# Side-chain swaps in a minibinder against SsrA-binding protein

Target, bacterial SsrA-binding protein: MSKNRKALHDYTVDETVEAGIMLAGSEVKSIRAGRVQLKDAYAMIDDRGECFLHQLHVTEYPNATHFQHAPLRTRKLLLHKEELERLARKVSEKGYTLIPLELYLKNRRIKVKLGLCRGKREYDKRETIKARDEDRDRRRGES

Starting binder, 72 residues in four helices: QPETRKERIERLAREYVEYFKKNEPDVYEAVKEIAEALKEQGGEESFRRDFSHLSDEDFETYLRIVKIIANQ

Modelled complex:
Amino acid sequence: MSKNRKALHDYTVDETVEAGIMLAGSEVKSIRAGRVQLKDAYAMIDDRGECFLHQLHVTEYPNATHFQHAPLRTRKLLLHKEELERLARKVSEKGYTLIPLELYLKNRRIKVKLGLCRGKREYDKRETIKARDEDRDRRRGES
Amino acid sequence: QPETRKERIERLAREYVEYFKKNEPDVYEAVKEIAEALKEQGGEESFRRDFSHLSDEDFETYLRIVKIIANQ
């Protein structure tokens, strides 16, 4: 299980939904080993109504077979049609962002807790946090 | 008789299915989830895009794995 501590710090979470995620086998192995970073990841719903997770970093799995993954590839999230339609309407509202809050196991499958989020103070803290938190999140405690 | 490309892909795909099923059940389950999603929602074209880093043969093999598992 992996949690997005940056997102829980930066955002107010109005709602969560559970999504599946399309993974290569090497990604499953890396995520179960904890070799995943959620801090910069976000999701978007496209014009076809499909949801994609961007900037999820999954470290390459050592000695992977033919199907080794690119660490930052875009990944399709698996949600029910009704959930996609509802989230698409809500995300069209100003100030909302879909953020992966947690990866966890359910019935042997990796699931994403996807949050419908707003910035905590509704003014543009996102610009400032983006510039400063990359260094801090990358190396917790520089010494 | 030498093995054609299609025969190689089929053979490798079936070997991977049995290997995952026996030795890597978490991977098998992840591929099964993909198979279910494609059956319910379609989106095979976006599937190629999701795995655009794979060579054509590797992708064809992976897609064949998914389809074999979908029929089990």

The target site combined a nonpolar patch around M22 and L78, an aromatic loop residue, F67, and a basic border of K29, R32, R108, R109 and K111. Binder helix 2 faced the border and shared the patch with helix 3, while helices 1 and 4 met target F67. All structures and binding effects were computed rather than measured, and could be mistaken.

Each step modified the parent sequence, meaning the best design up to that point. Below, residues belong to the binder unless assigned to the target.

## E24K/E36K/R49L/Y62Q

With E24K/E36K/R49L/Y62Q, the binder's predicted hold on the target loosened sharply, and the variant could not be placed reliably. E24 and E36 had formed salt bridges with target K29 and R109, so lysines there probably turned attraction into repulsion. Y62 had hydrogen-bonded to the backbone of target L23 and rested against target F67, whereas R49 had only grazed the surface. No single swap could be blamed, and the starting design remained the parent sequence.

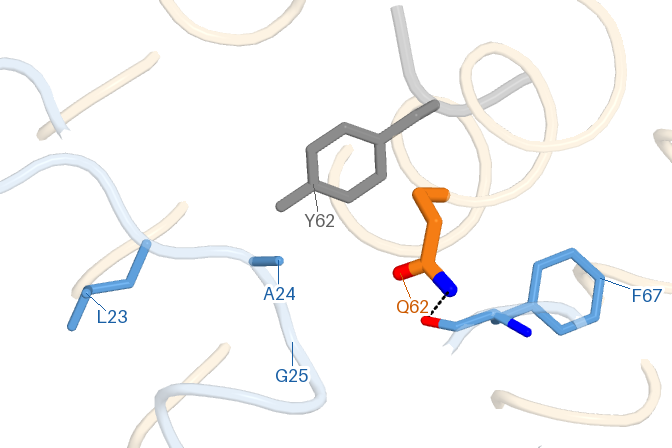
Y62Q near target L23, A24 and F67, with the old side chain in gray, the new one in orange and target residues in blue. Each close-up shows one of several predicted models, with close polar atoms joined by dashes; the text counts only contacts that most of the models share.

## D50A

Here D50A raised predicted binding. Alanine kept the backbone hydrogen bond to target R73 but gave up the aspartate's bond to the backbone of target K76. Nearby, S46 gained a hydrogen bond and close contact with target K76, and R49 gained a salt bridge to target D46. Burying a carboxylate costs hydration, so a small neutral residue may have fitted more easily and let its neighbours engage. D50A was carried forward.

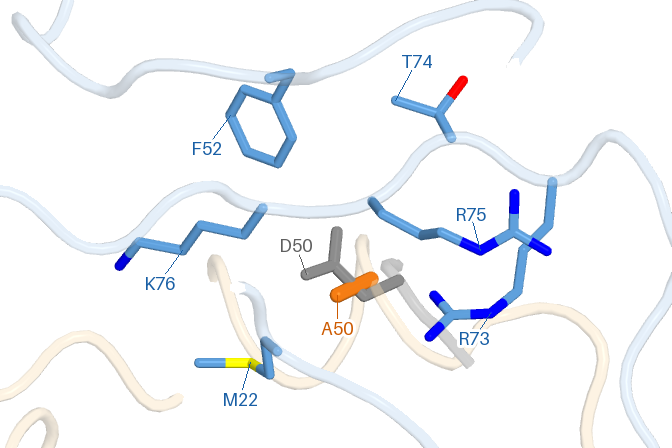
D50A beside target R73, T74 and K76.

## E24Q/V27T/L54F/I65K

The computed outcome of E24Q/V27T/L54F/I65K was a large loss of binding. The salt bridge from E24 to target K29 became a hydrogen bond, and T27 scarcely reached target G25 and V28, where valine had nestled. F54 still met target F67, but K65 only brushed that ring and Y62 lost contact with it. Polar groups at two nonpolar contacts plausibly contributed, and the set was dropped.

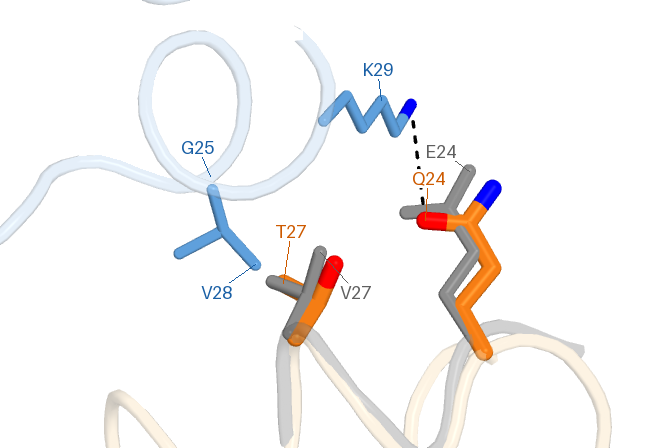
V27T and E24Q with target G25, V28 and K29.

## E33D/F51Y

The E33D/F51Y variant was predicted to bind much less tightly than the parent sequence. The shorter D33 paired with target R109 and K111 but no longer reached target L78. F51 had lain against target M22, L23, A24 and R73; tyrosine kept the M22 contact and hydrogen-bonded to the L23 backbone, losing the rest. Smaller shifts included D58 leaving target F67. The new polar bonds apparently did not repay the lost packing, and neither swap was kept.

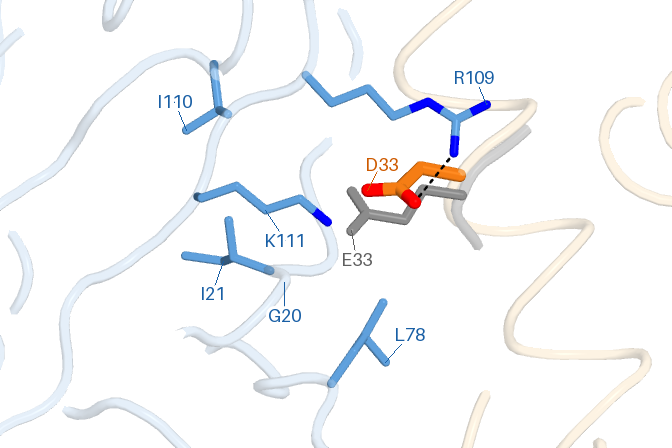
E33D among target L78, R109 and K111.

## G43I

The G43I variant, modelled in complex with the target, seemed no different as a binder. Glycine had made no lasting contact, and isoleucine reached from helix 3 to target M22. However, S46 lost its hydrogen bond to target K76, which may have offset the added nonpolar contact. The parent sequence was unchanged.

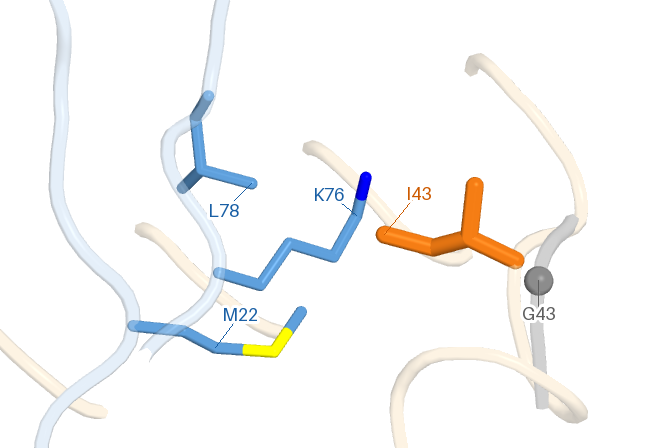
G43I near target M22, K76 and L78.

## D58E

In the D58E variant, predicted recognition of the target was essentially intact. The longer acid still lay against target F67 but lacked the aspartate's hydrogen bond to target H66, and E45 lost its salt bridge to target R48. These polar contacts seemed to contribute little, as is common where water competes for them. The swap was not adopted at this step.

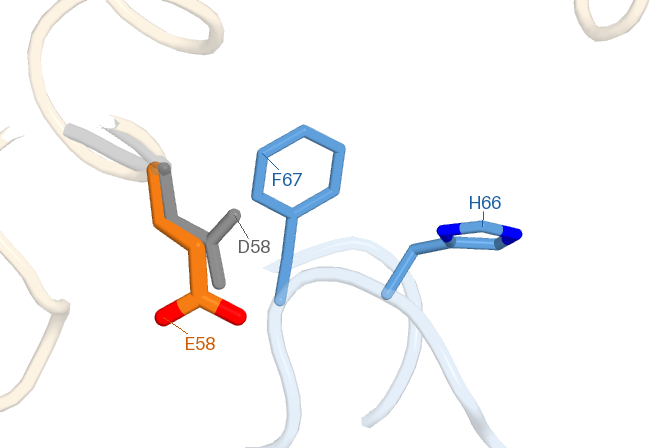
D58E beside target H66 and F67.

## D58E/F59L

With D58E/F59L, the modelled hold on the target tightened. E58 again touched target F67 without bonding to target H66, and neither phenylalanine nor leucine at position 59 made a persistent target contact. Because D58E alone had been neutral, the gain pointed to F59L, by itself or together with E58. The contacts did not explain it, although a change in how helix 4 sat within the binder was possible. Both swaps joined D50A in the parent sequence.

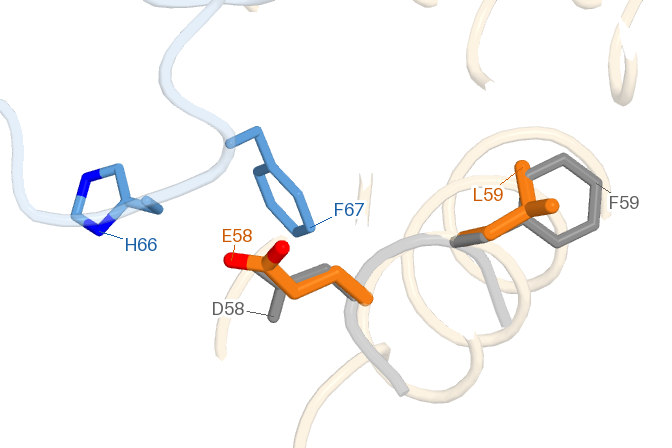
D58E and F59L with target H66 and F67.

## V17K/G43I/H53D/L54M

Here V17K/G43I/H53D/L54M increased computed binding. Position 17 stayed clear of the target, while I43 settled against target M22 and K76, and S46 again lost its hydrogen bond. H53 had contacted target Q68, H69 and R73; aspartate retained only the arginine, whose positive charge may have suited it. M54, nonpolar like the leucine before it, stayed on target F67. G43I had been neutral in an earlier background, and no single swap could be credited. All four were carried forward.

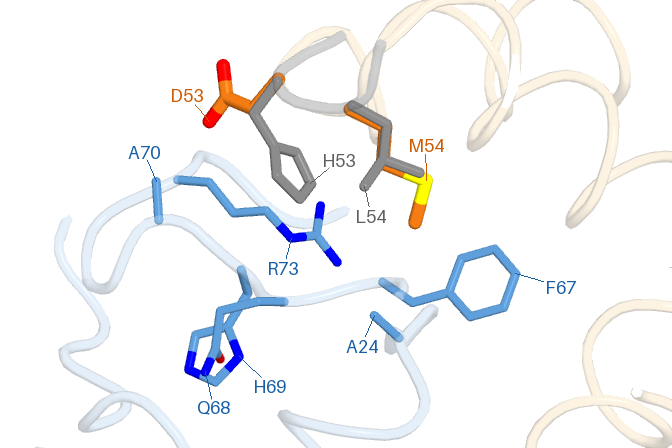
H53D and L54M near target F67, Q68, H69 and R73.

## E58D

The predicted outcome of E58D was no real change in binding. Aspartate kept the contact with target F67, leaned on target H66, and hydrogen-bonded to both that histidine and the F67 backbone, while R49 moved off target F52. As with the opposite swap, either acid appeared acceptable despite their different hydrogen bonds. The parent sequence retained E58.

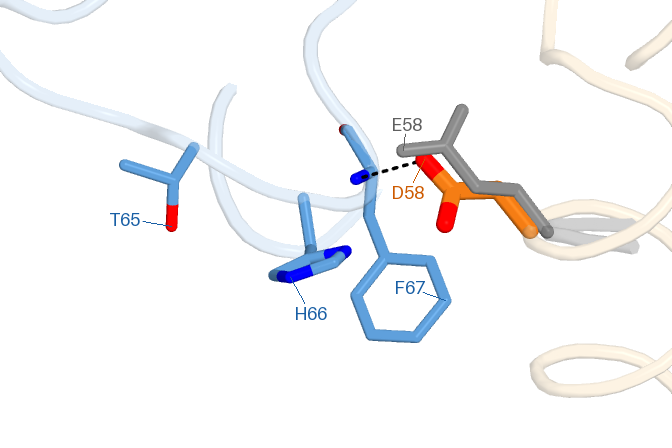
E58D beside target T65, H66 and F67.

## D26Q/E33L/A50G/M54Y

The D26Q/E33L/A50G/M54Y variant was expected to bind far less tightly than the parent sequence. It gave no dependable bound model, leaving only the old contacts to interpret. D26 had formed salt bridges with target R32 and R108, and E33 with target K111, which neutral side chains could not reproduce. Glycine may also have loosened helix 3 beside target R73, and tyrosine may have crowded target F67. The swaps were discarded.

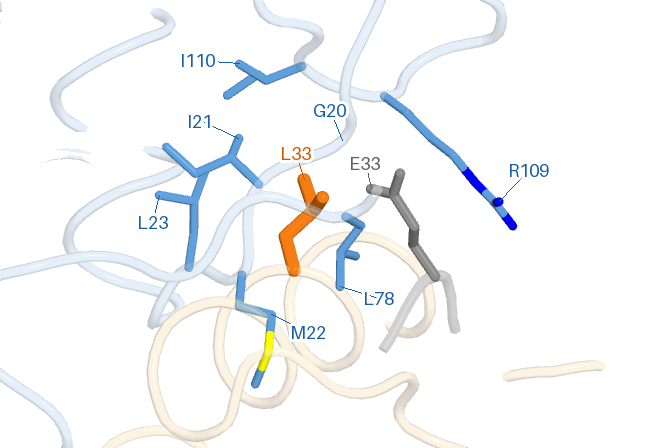
E33L, laid onto the earlier design's pose, with target M22, L78 and R109.

## I65Y

Modelled with the target, the I65Y variant appeared to be a much weaker binder. I65 had been one of several side chains enclosing target F67, and with tyrosine the binder's placement became uncertain. The larger, hydroxyl-bearing ring probably did not fit that space. A preference for a compact nonpolar residue would also agree with the earlier set containing I65K. Isoleucine was retained.

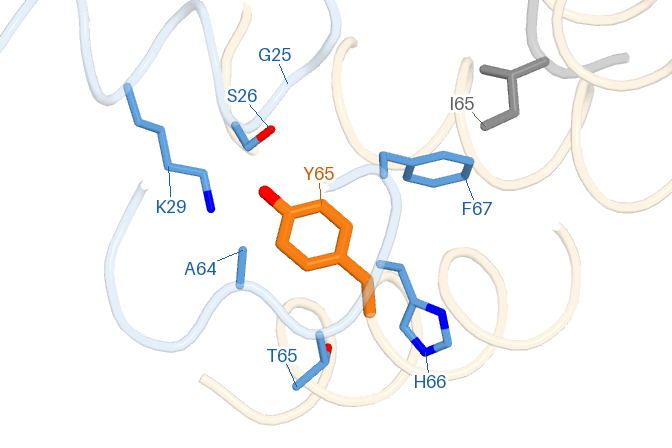
I65Y, superimposed on the earlier design's pose, near target G25, H66 and F67.

## E29R/F51L

In the E29R/F51L variant, computed recognition of the target was far poorer, and no trustworthy complex emerged. E29 had touched target R108 and paired with target R109, so arginine would have brought like charges together. Leucine may also have underfilled the space F51 had occupied between target M22, L23, A24 and R73. The two effects were not separated, and both swaps were dropped.

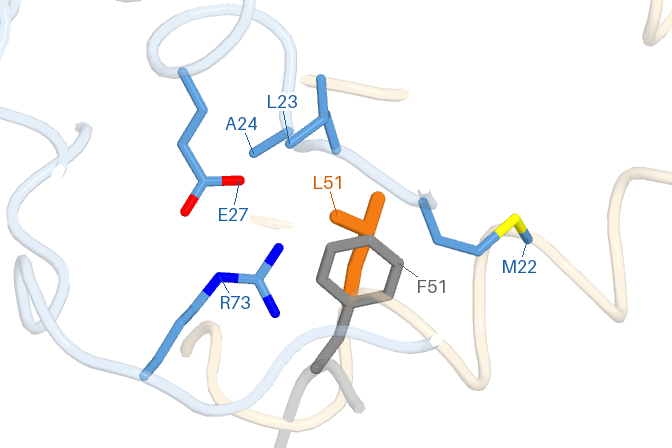
F51L among target M22, L23, A24 and R73.

## P25Y/D26Y/E29D/I34M

With P25Y/D26Y/E29D/I34M, the predicted hold on the target weakened greatly. Y25 lay against target R108, which proline had only skimmed, and M34 preserved the contact with target M22, now joined by A50. Y26 spread over target V28, K29 and R32 but forfeited the salt bridges to target R32 and R108, while D29 paired with target R108 instead of R109. Added bulk seemed a poor substitute for charge pairing on this basic surface, and the parent sequence stood.

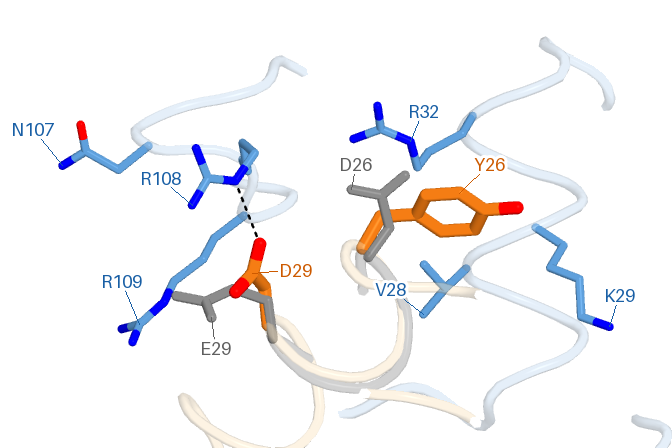
D26Y and E29D facing target K29, R32, R108 and R109.

## L38F/D53F

Here L38F/D53F lowered predicted binding steeply, leaving the bound arrangement unresolved. L38 had no stable target contact in the parent sequence, so a larger ring might have disturbed the binder's own packing. D53 had adjoined target R73, and phenylalanine removed a potentially favorable charge there. Neither swap was carried forward.

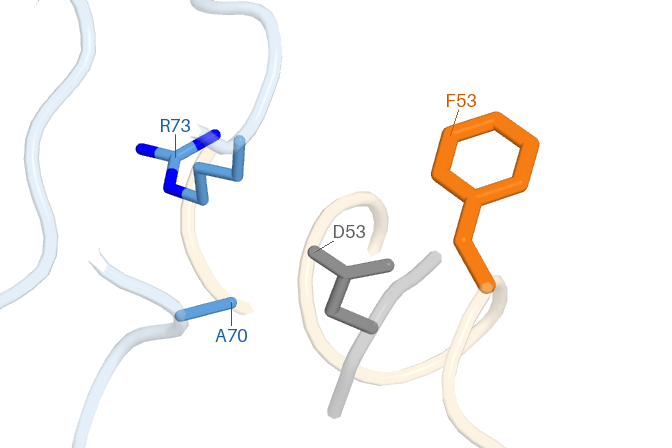
D53F, placed on the earlier design's pose, beside target A70 and R73.

## D26E/S46N/R49T/E58I

The modelled outcome of D26E/S46N/R49T/E58I was a severe loss of binding, with no reliable geometry for the new residues. R49 had formed salt bridges with target D46 and E50 and lain across target F52, probably beyond the reach of a short, neutral threonine. The other swaps lengthened the acid paired with target R32 and R108, enlarged the residue against target K76, and removed the acid beside target F67. Any of them could have contributed, and all were rejected.

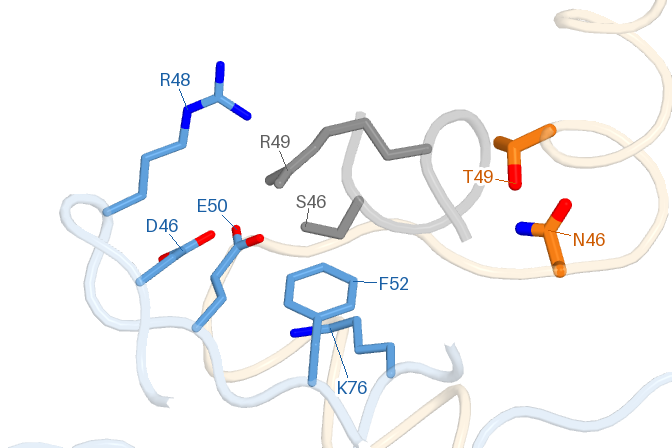
R49T and S46N, overlaid on the earlier design's pose, with target D46, E50, F52 and K76.

## K32D/R49Y/F51M/D53M

In the K32D/R49Y/F51M/D53M variant, predicted recognition was much poorer, and the binder could not be positioned with confidence. K32 had been only marginally in contact with target R109. The likelier causes were the loss of the R49 charge facing target D46 and E50, the F51 ring against target M22, or the D53 charge beside target R73. The parent sequence was kept.

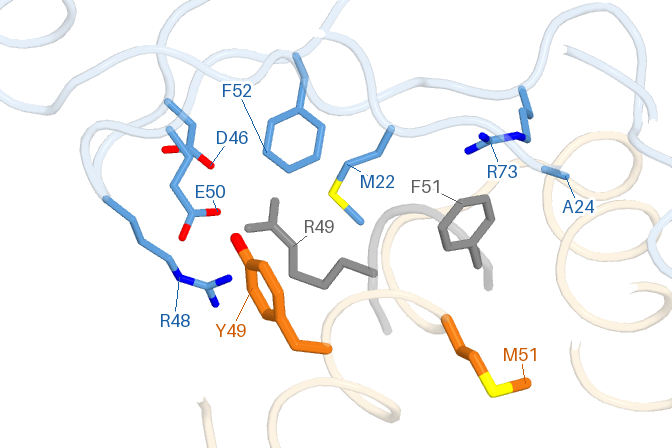
R49Y and F51M, laid onto the earlier design's pose, near target M22, D46, E50 and R73.

## The design carrying V17K/G43I/D50A/H53D/L54M/D58E/F59L

The best sequence overall was: QPETRKERIERLAREYKEYFKKNEPDVYEAVKEIAEALKEQGIEESFRRAFSDMSDEELETYLRIVKIIANQ

It was predicted to bind far better than the starting design, and its interface was modelled with confidence.

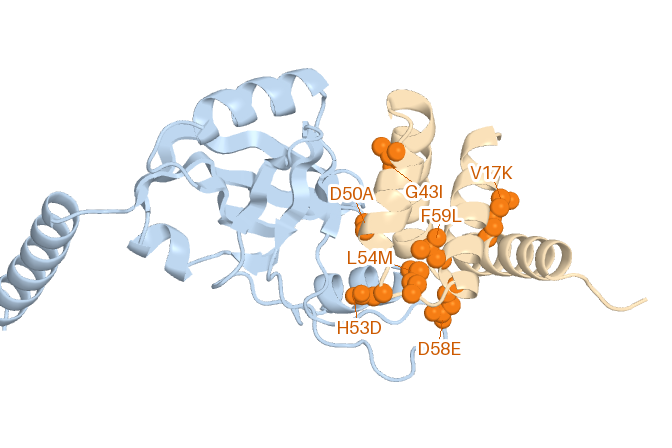
The whole final complex, with the target in pale blue, the binder in pale orange and side chains that differ from the start as orange spheres.

## What the target wanted from a binder

The predictions favored an acidic face along the target's basic border: E24 against target K29, D26 against target R32 and R108, E29 and E36 against target R109, and E33 against target K111. On helix 3, the long, positive R49 complemented target D46 and E50.

They also favored two closely fitted, largely nonpolar clusters. I34, I43, F47 and F51 covered target M22, with A37 on target L78. Y16, F20, M54, T61, Y62 and I65 surrounded target F67, and Y62 also hydrogen-bonded to the target backbone. Alanine was preferred to aspartate at position 50, either acid served at 58, and leucine at 59 appeared to help without a steady target contact.

Among the losses, only I65Y was tested alone, so the other cautions were inferred from combined swaps. Within that limit, the predictions favored avoiding neutral or positive replacements for the border-facing acids, substitutes for R49 or the F51 ring, and bulky or charged side chains at position 65.